Student: The target is a DUF4360 domain-containing protein from an unclassified Devosia, possibly just one domain of it.

Target sequence: MAFTGLAFAGTGASQAAPCAADYVLAPDNSALSILFSDLTVEGSGSVQCTIDVPLELPQGMSLGVYRVDYRGFASLDKKEVATLDVDFALGPKGNSRQFKRSVRGAMEDDFAFSENIGAGLMKRVGCGVDARLRGSVSLALKGSGDALATLDTGDGASRRGLVYRFNLKAC

Starting minibinder: DIESLLREMFKKDKKEFEKYARLFKKVKSKSNRKLLLIVARIQARLAKKGKFSKKSRKRFARVFLRIYKKAIREQ

Backbone model:
């Protein structure tokens, strides 16, 4: 198959519930969306899912991650808290970032977070450097039996869950 | 199945069952339908244990309708 954009060589992430997910590359090579099918915590507890995506880059191109978006839904009373812990690495170990955000009650709504990565804070991959995206997503909930936190919401087809935003540059 | 979950929550309230079943059918987005199913599953589990209180019922109504309204706006 002749390919002039991004691809991945397979699915490295868990396919067992609650971590089963669809992995979708944007046709313009701008993003990878990870669409979890059931990344949900009810009441209290936590779920952690791992991500391992080997990427194939167009010839002569490097790739950087400049932003990570994550969106979900939470139903929380007063004093109830959902905590989202996202980490990922691009290429060699050590080229990594970790983000932690909390959603606090009282609220019953979608939530969205965007984590911008400043220029130079992560090394680029491709151009002889293995283009592999690895990471984990952890969702924890401290709540009553009615509490809910999930990363599976509807506000757009390919941008739900977890989205890694890419830039491509010539080597 | 949404109907079985709603029937568990609203055994003695045919009007409420029919209301939510009808609203669910109008939601076309797979992800929004799944979110509504998750919300219903939580409350049906409470109902099965005899713990679907008046407060839980009000919370279900609020959450379901919020998700529904956003889903319809996106369509």
């Amino acid at each position: 198959m002749a390919f002039t954009g991004l691809a991945f060589a397979g699915t490295g992430a868990s396919q067992a519930a609650p971590c089963a997910a669809d992995y979708v590359l944007a046709p313009d090579n701008s993003a990878l969306s990870i669409l979890f099918s059931d990344l949900t915590v009810e009441g209290s507890g936590s779920v952690q899912c791992t991500i391992d995506v080997p990427l194939e880059l167009p010839q002569g191109m490097s790739l950087g991650v400049y932003r990570v978006d994550y969106r979900g839904f939470a139903s929380l009373d007063k004093k109830e808290v959902a905590t989202l812990d996202v980490d990922f690495a691009l290429g060699p170990k050590g080229n990594s970032r970790q983000f932690k955000r909390s959603v606090r009650g009282a609220m019953e709504d979608d939530f969205a977070f965007s984590e911008n990565i400043g220029a130079g804070l992560m090394k680029r991959v491709g151009c002889g450097v293995d283009a592999r995206l690895r990471g984990s997503v952890s969702l924890a909930l401290k709540g009553s039996g009615d509490a809910l936190a999930t990363l599976d919401t509807g506000d757009g087809a390919s941008r739900r869950g977890l989205v890694y935003r890419f830039n491509l540059k010539a080597c | 199945d949404i109907e079985s979950l709603l029937r568990e929550m609203f055994k003695k309230d045919k009007k409420e069952f029919e209301k939510y079943a009808r609203l669910f059918k109008k939601v076309k987005s797979k992800s929004n339908r799944k979110l509504l199913l998750i919300v219903a599953r939580i409350q049906a589990r409470l109902a099965k244990k005899g713990k679907f209180s008046k407060k839980s019922r009000k919370r279900f109504a609020r959450v379901f309708l919020r998700i529904y309204k956003k889903a319809i706006r996106e369509q």

All structures and binding outcomes here are computed predictions, not experimental measurements.

Does predicted binding survive swapping the binder's lysine 34 to arginine?

Tutor: Yes, essentially intact. Both residues, on the third helix, hydrogen-bond to the backbone of target Ser37. Arginine also packs against that serine and trades a salt bridge with target Asp152 for one with Asp38, apparently an even exchange. The starting design remains the parent, the best so far.

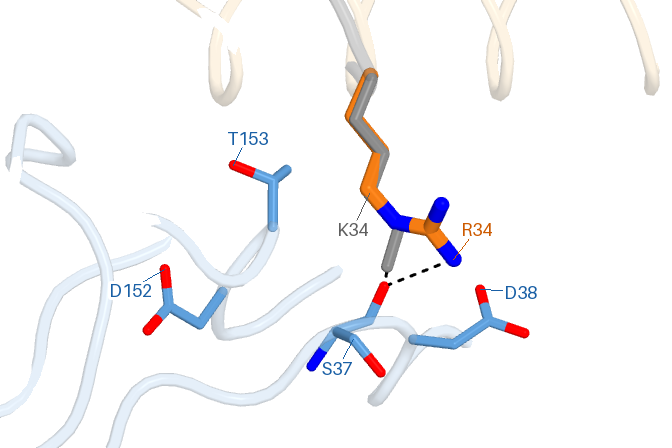
Lysine 34 (gray) to arginine (orange), with target Ser37, Asp38, Asp152 and Thr153 in blue. In every panel, a dashed line is a polar contact in that particular model; the description keeps to bonds found in a majority of the models.

Student: Would isoleucine 42 to glutamine make the modelled binding worse or better?

Tutor: Much better. Isoleucine, on the third helix, packs against the target's Glu42 and Leu148. Glutamine keeps both contacts, adds packing on target Asp146, and hydrogen-bonds to the loop backbone at Gly145, Asp146 and Ala147. Binder Gln43 also gains a hydrogen bond to Asp146. The amide probably satisfies backbone groups that a hydrocarbon cannot. This variant becomes the parent.

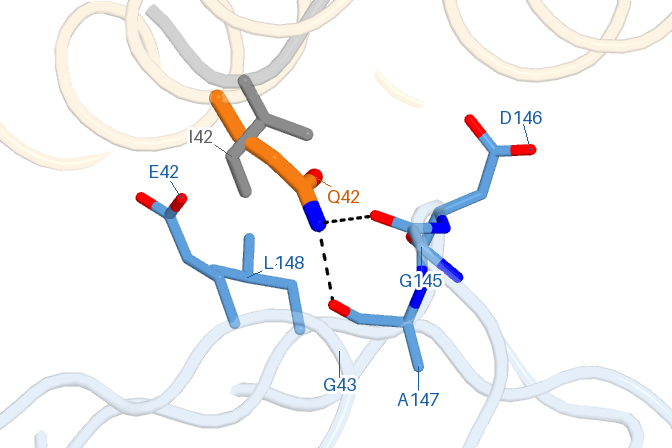
Isoleucine 42 to glutamine, with target Glu42, Gly145, Asp146, Ala147 and Leu148.

Student: In which direction does valine 39 to alanine push predicted binding?

Tutor: Nowhere; it stays put. Either side chain only grazes target Leu148 from the third helix, so trimming it seems to cost little. The parent keeps valine.

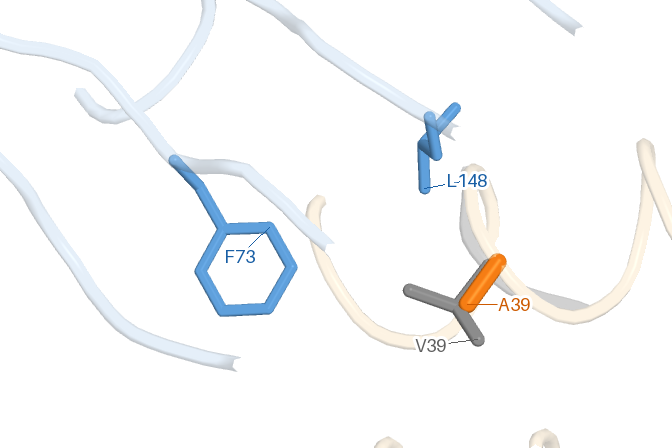
Valine 39 to alanine, with target Phe73 and Leu148.

Student: Which way does computed binding move with arginine 66 to lysine?

Tutor: Upward. On the fourth helix, arginine packs against target Glu108 and hydrogen-bonds to its backbone. Lysine gives up the packing but keeps the bond and adds a salt bridge with neighbouring Asp109. Its compact charged tip may fit this acidic strand better. Lys66 joins Gln42 in the parent.

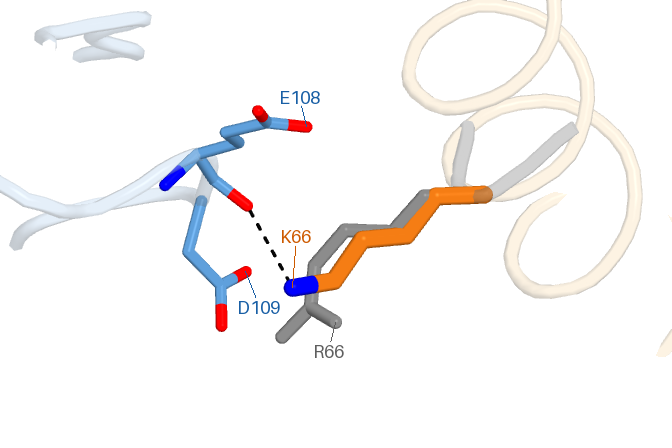
Arginine 66 to lysine, with target Glu108 and Asp109.

Student: Is isoleucine 67 to glutamine expected to be positive, negative or null for affinity?

Tutor: Strongly negative, most likely. Isoleucine packs from the fourth helix onto target Phe73, and with glutamine the binder has no reliably predicted placement. An amide is probably a poor substitute for hydrocarbon against that aromatic ring. Ile67 stays.

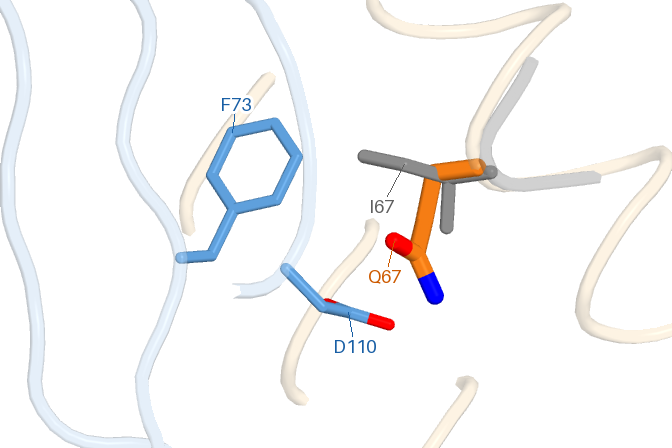
Isoleucine 67 to glutamine, overlaid on the parent's pose, with target Phe73 and Asp110.

Student: Does modelled binding come through glutamine 43 to asparagine intact?

Tutor: No, it weakens sharply. The binder's Gln43 hydrogen-bonds to target Asp146, whereas asparagine, one carbon shorter, holds no lasting contact, presumably for lack of reach. Binder Leu46 also loses its packing on Asp146. New hydrogen bonds, from binder Asn32 to target Arg160 and binder Arg59 to the Asp146 backbone, evidently don't compensate. The parent is unchanged.

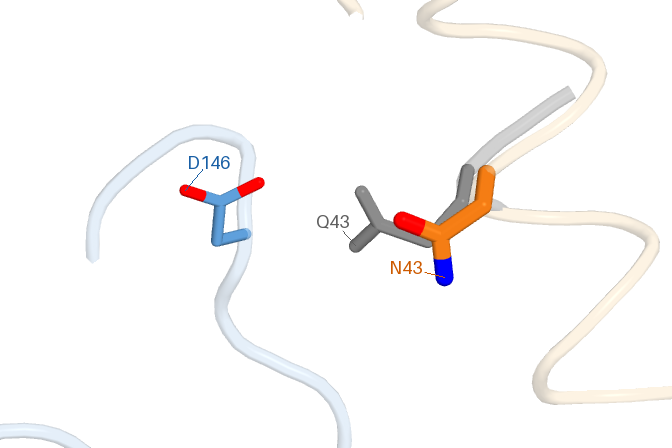
Glutamine 43 to asparagine, with target Asp146.

Student: Hypothetically, would arginine 62 to tyrosine make predicted binding worse or better?

Tutor: Far worse. Arginine, on the fourth helix, both packs against target Glu108 and forms a salt bridge with it. With tyrosine, no convincing bound arrangement emerges. A neutral ring cannot pair charges, which may explain the loss. Arg62 stays.

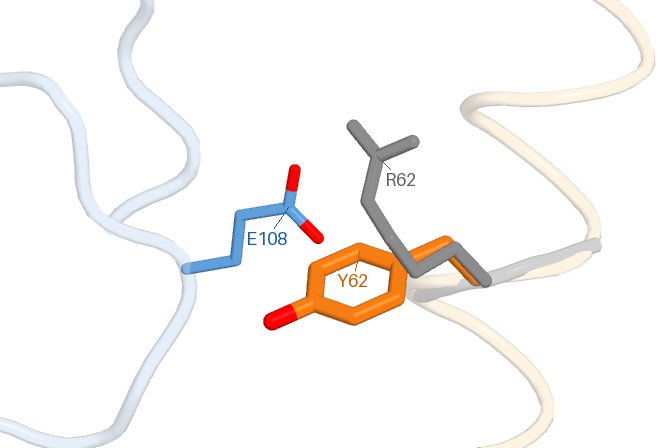
Arginine 62 to tyrosine, overlaid on the parent's pose, with target Glu108.

Student: Where does leucine 46 to phenylalanine push computed binding?

Tutor: Steeply downward. Both side chains pack from the third helix onto target Gly145 and Asp146. Binder Arg59 gains a hydrogen bond to the Asp146 backbone, while binder Gln42 loses its packing on target Leu148. The larger ring may disturb the fit, though these small shifts don't fully explain the drop. The parent keeps leucine.

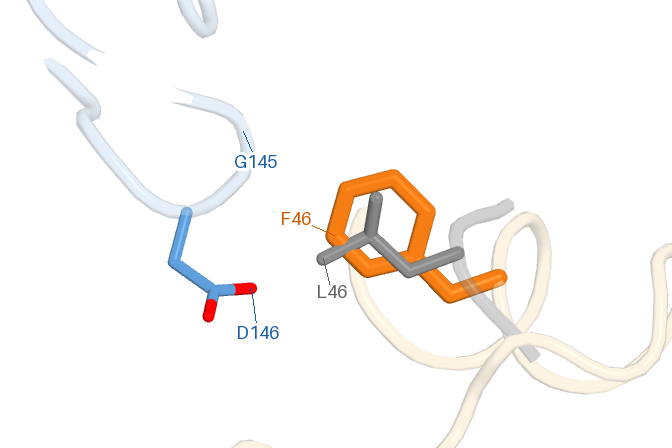
Leucine 46 to phenylalanine, with target Gly145 and Asp146.

Student: Which direction does predicted binding move with serine 29 to glutamate?

Tutor: Nowhere; it stays flat. Serine sits in a binder loop and just brushes target Asp155, while glutamate brushes Ala157 instead. Such glancing contacts probably contribute little, and the swap is not kept.

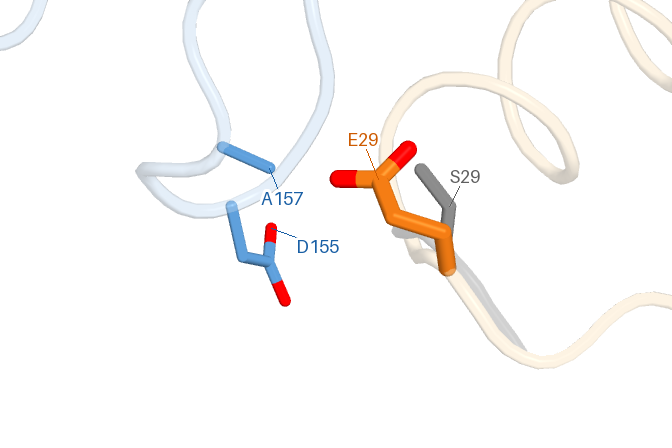
Serine 29 to glutamate, with target Asp155 and Ala157.

Student: How would you rate arginine 62 to glutamate for predicted affinity?

Tutor: Very negative, most likely. The binder again has no dependable placement. Glutamate removes the salt bridge to target Glu108 and would set acid against acid. Since neutral tyrosine also fares badly, losing arginine's own interactions may be enough, even without repulsion. The parent stands.

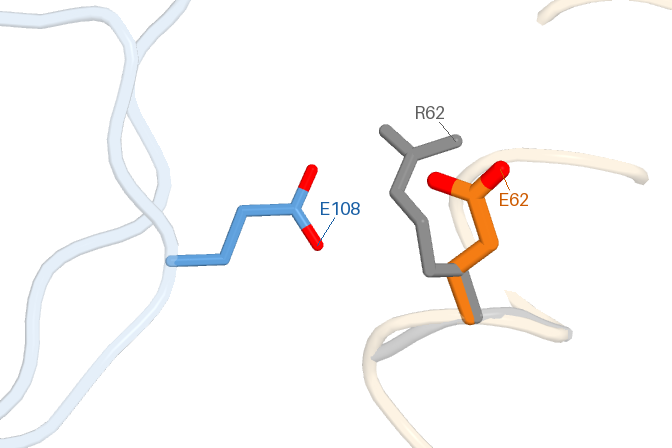
Arginine 62 to glutamate, overlaid on the parent's pose, with target Glu108.

Student: Is binding expected to survive serine 31 to histidine?

Tutor: Yes, about unchanged. In the parent, this third-helix serine rests on target Gly154. Histidine instead packs against target Asp152 and Arg160 and hydrogen-bonds to the latter. The extra contacts bring no clear predicted gain, so serine stays.

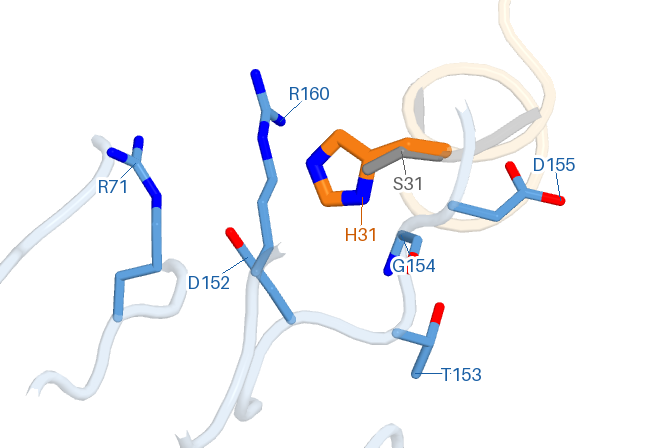
Serine 31 to histidine, with target Asp152, Gly154 and Arg160.

Student: Would arginine 59 to glutamine leave modelled binding worse or better?

Tutor: Much worse. From the fourth helix, arginine hydrogen-bonds to both the side chain and backbone of target Ser75, forms a salt bridge with Asp77 and packs on Asp146. With glutamine, the modelled complex is too uncertain to interpret. A shorter, neutral side chain probably cannot sustain that network. Arg59 remains.

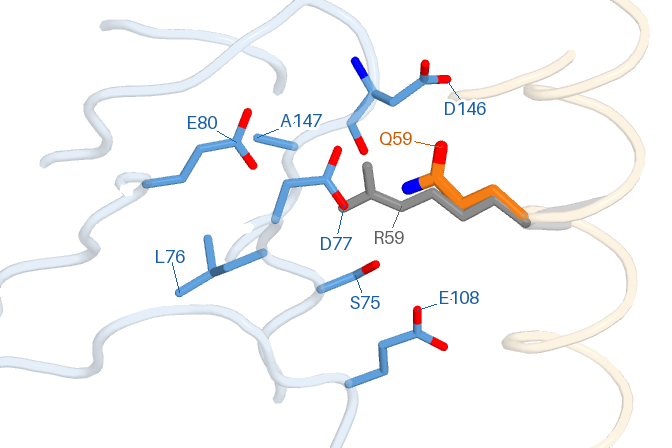
Arginine 59 to glutamine, overlaid on the parent's pose, with target Ser75, Asp77 and Asp146.

Student: In which direction does arginine 59 to glutamate push predicted binding?

Tutor: Far downward, again without a trustworthy bound arrangement. Glutamate would bring negative charge near target Asp77 and Asp146. Together with the glutamine variant, this suggests that the site needs arginine's reach, positive charge and hydrogen-bond donors. The parent keeps it.

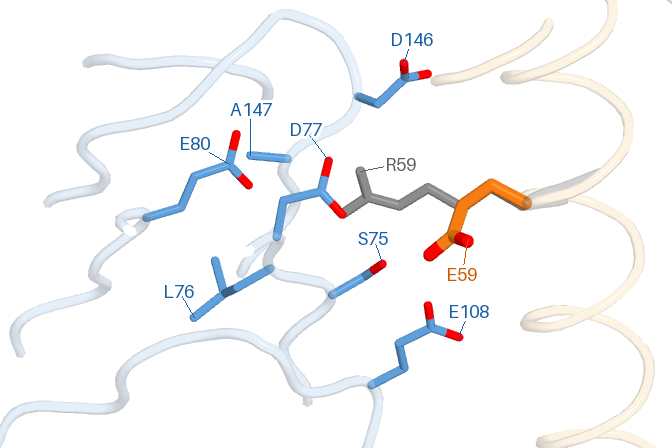
Arginine 59 to glutamate, overlaid on the parent's pose, with target Ser75, Asp77 and Asp146.

Student: Which way does modelled binding move with serine 31 to alanine?

Tutor: It stays level. Alanine packs against target Asp155 and Arg159 in place of serine's contact with Gly154. With three different side chains faring alike, this position looks tolerant. The parent retains serine.

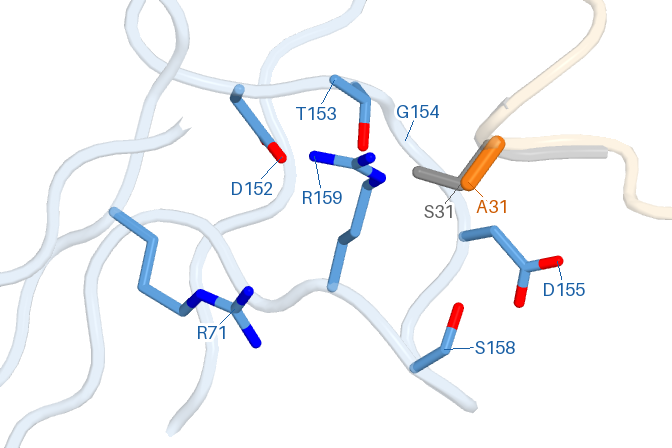
Serine 31 to alanine, with target Gly154, Asp155 and Arg159.

Student: Rate asparagine 32 to arginine as positive, negative or null for predicted affinity.

Tutor: Positive, most likely. The parent's asparagine, on the third helix, has no persistent contact with the target. Arginine reaches target Asp110 to form a salt bridge, and binder Val39 now packs on target Leu148. These gains seem to outweigh having the like charges of target Arg71 and Arg160 nearby. This variant is the new parent.

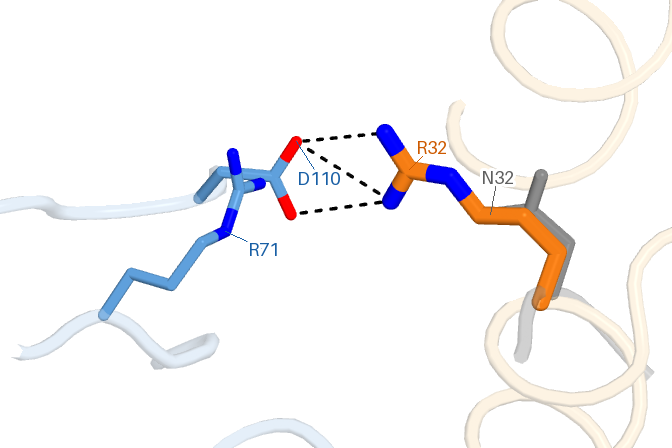
Asparagine 32 to arginine, with target Arg71 and Asp110.

Student: Does computed binding hold up after lysine 49 to glutamate?

Tutor: Yes, it is about the same. Neither side chain makes steady contact with the target from this spot on the third helix, which probably explains why reversing the charge matters so little. Binder Arg32 merely exchanges one positive neighbour, target Arg160, for Arg159. Lysine stays.

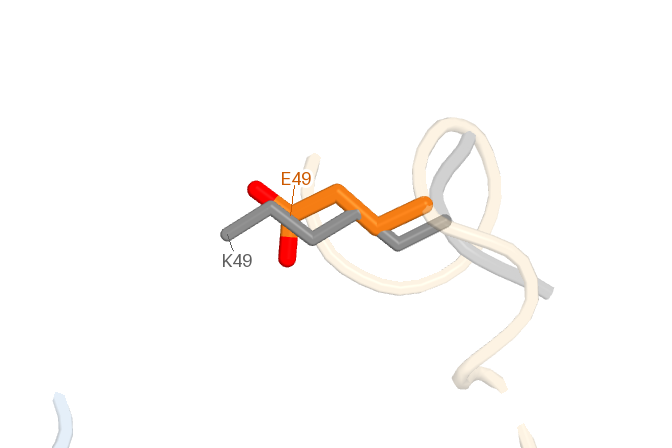
Lysine 49 to glutamate, with no target residue close enough to be drawn.

Student: Which design is best overall?

Tutor: The one carrying isoleucine 42 to glutamine, arginine 66 to lysine and asparagine 32 to arginine. It is predicted to bind far better than the start, with a confidently modelled interface.

Final sequence: DIESLLREMFKKDKKEFEKYARLFKKVKSKSRRKLLLIVARQQARLAKKGKFSKKSRKRFARVFLKIYKKAIREQ

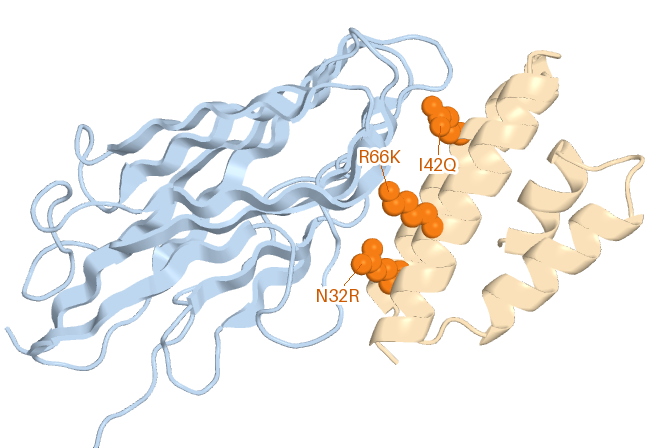
The whole final complex, with the target pale blue, the binder pale orange and the side chains that differ from the start as orange spheres.

Student: So what does this target want from a binder?

Tutor: The predictions favor positive side chains from the third and fourth helices facing its acidic residues. Binder Arg59 pairs with target Asp77, Arg62 with Glu108, Lys66 with Asp109, and Arg32 with Asp110. Binder Arg41, Arg45 and Lys70 add salt bridges, though no variant tests them.

At the target's loop from Gly145 to Ala147, the predictions favor glutamine at binder positions 42 and 43, for hydrogen bonds, with leucine at 46. Target Phe73 and Leu148 call for hydrophobic partners: Ile67 above all, alongside the binder's untested Leu35, Ile38 and Val63.

They argue against removing the positive charge at binder position 59 or 62, making 67 polar, shortening 43 or enlarging 46. Binder positions 29, 31, 34, 39 and 49 tolerate the swaps tried, with no clear predicted gain.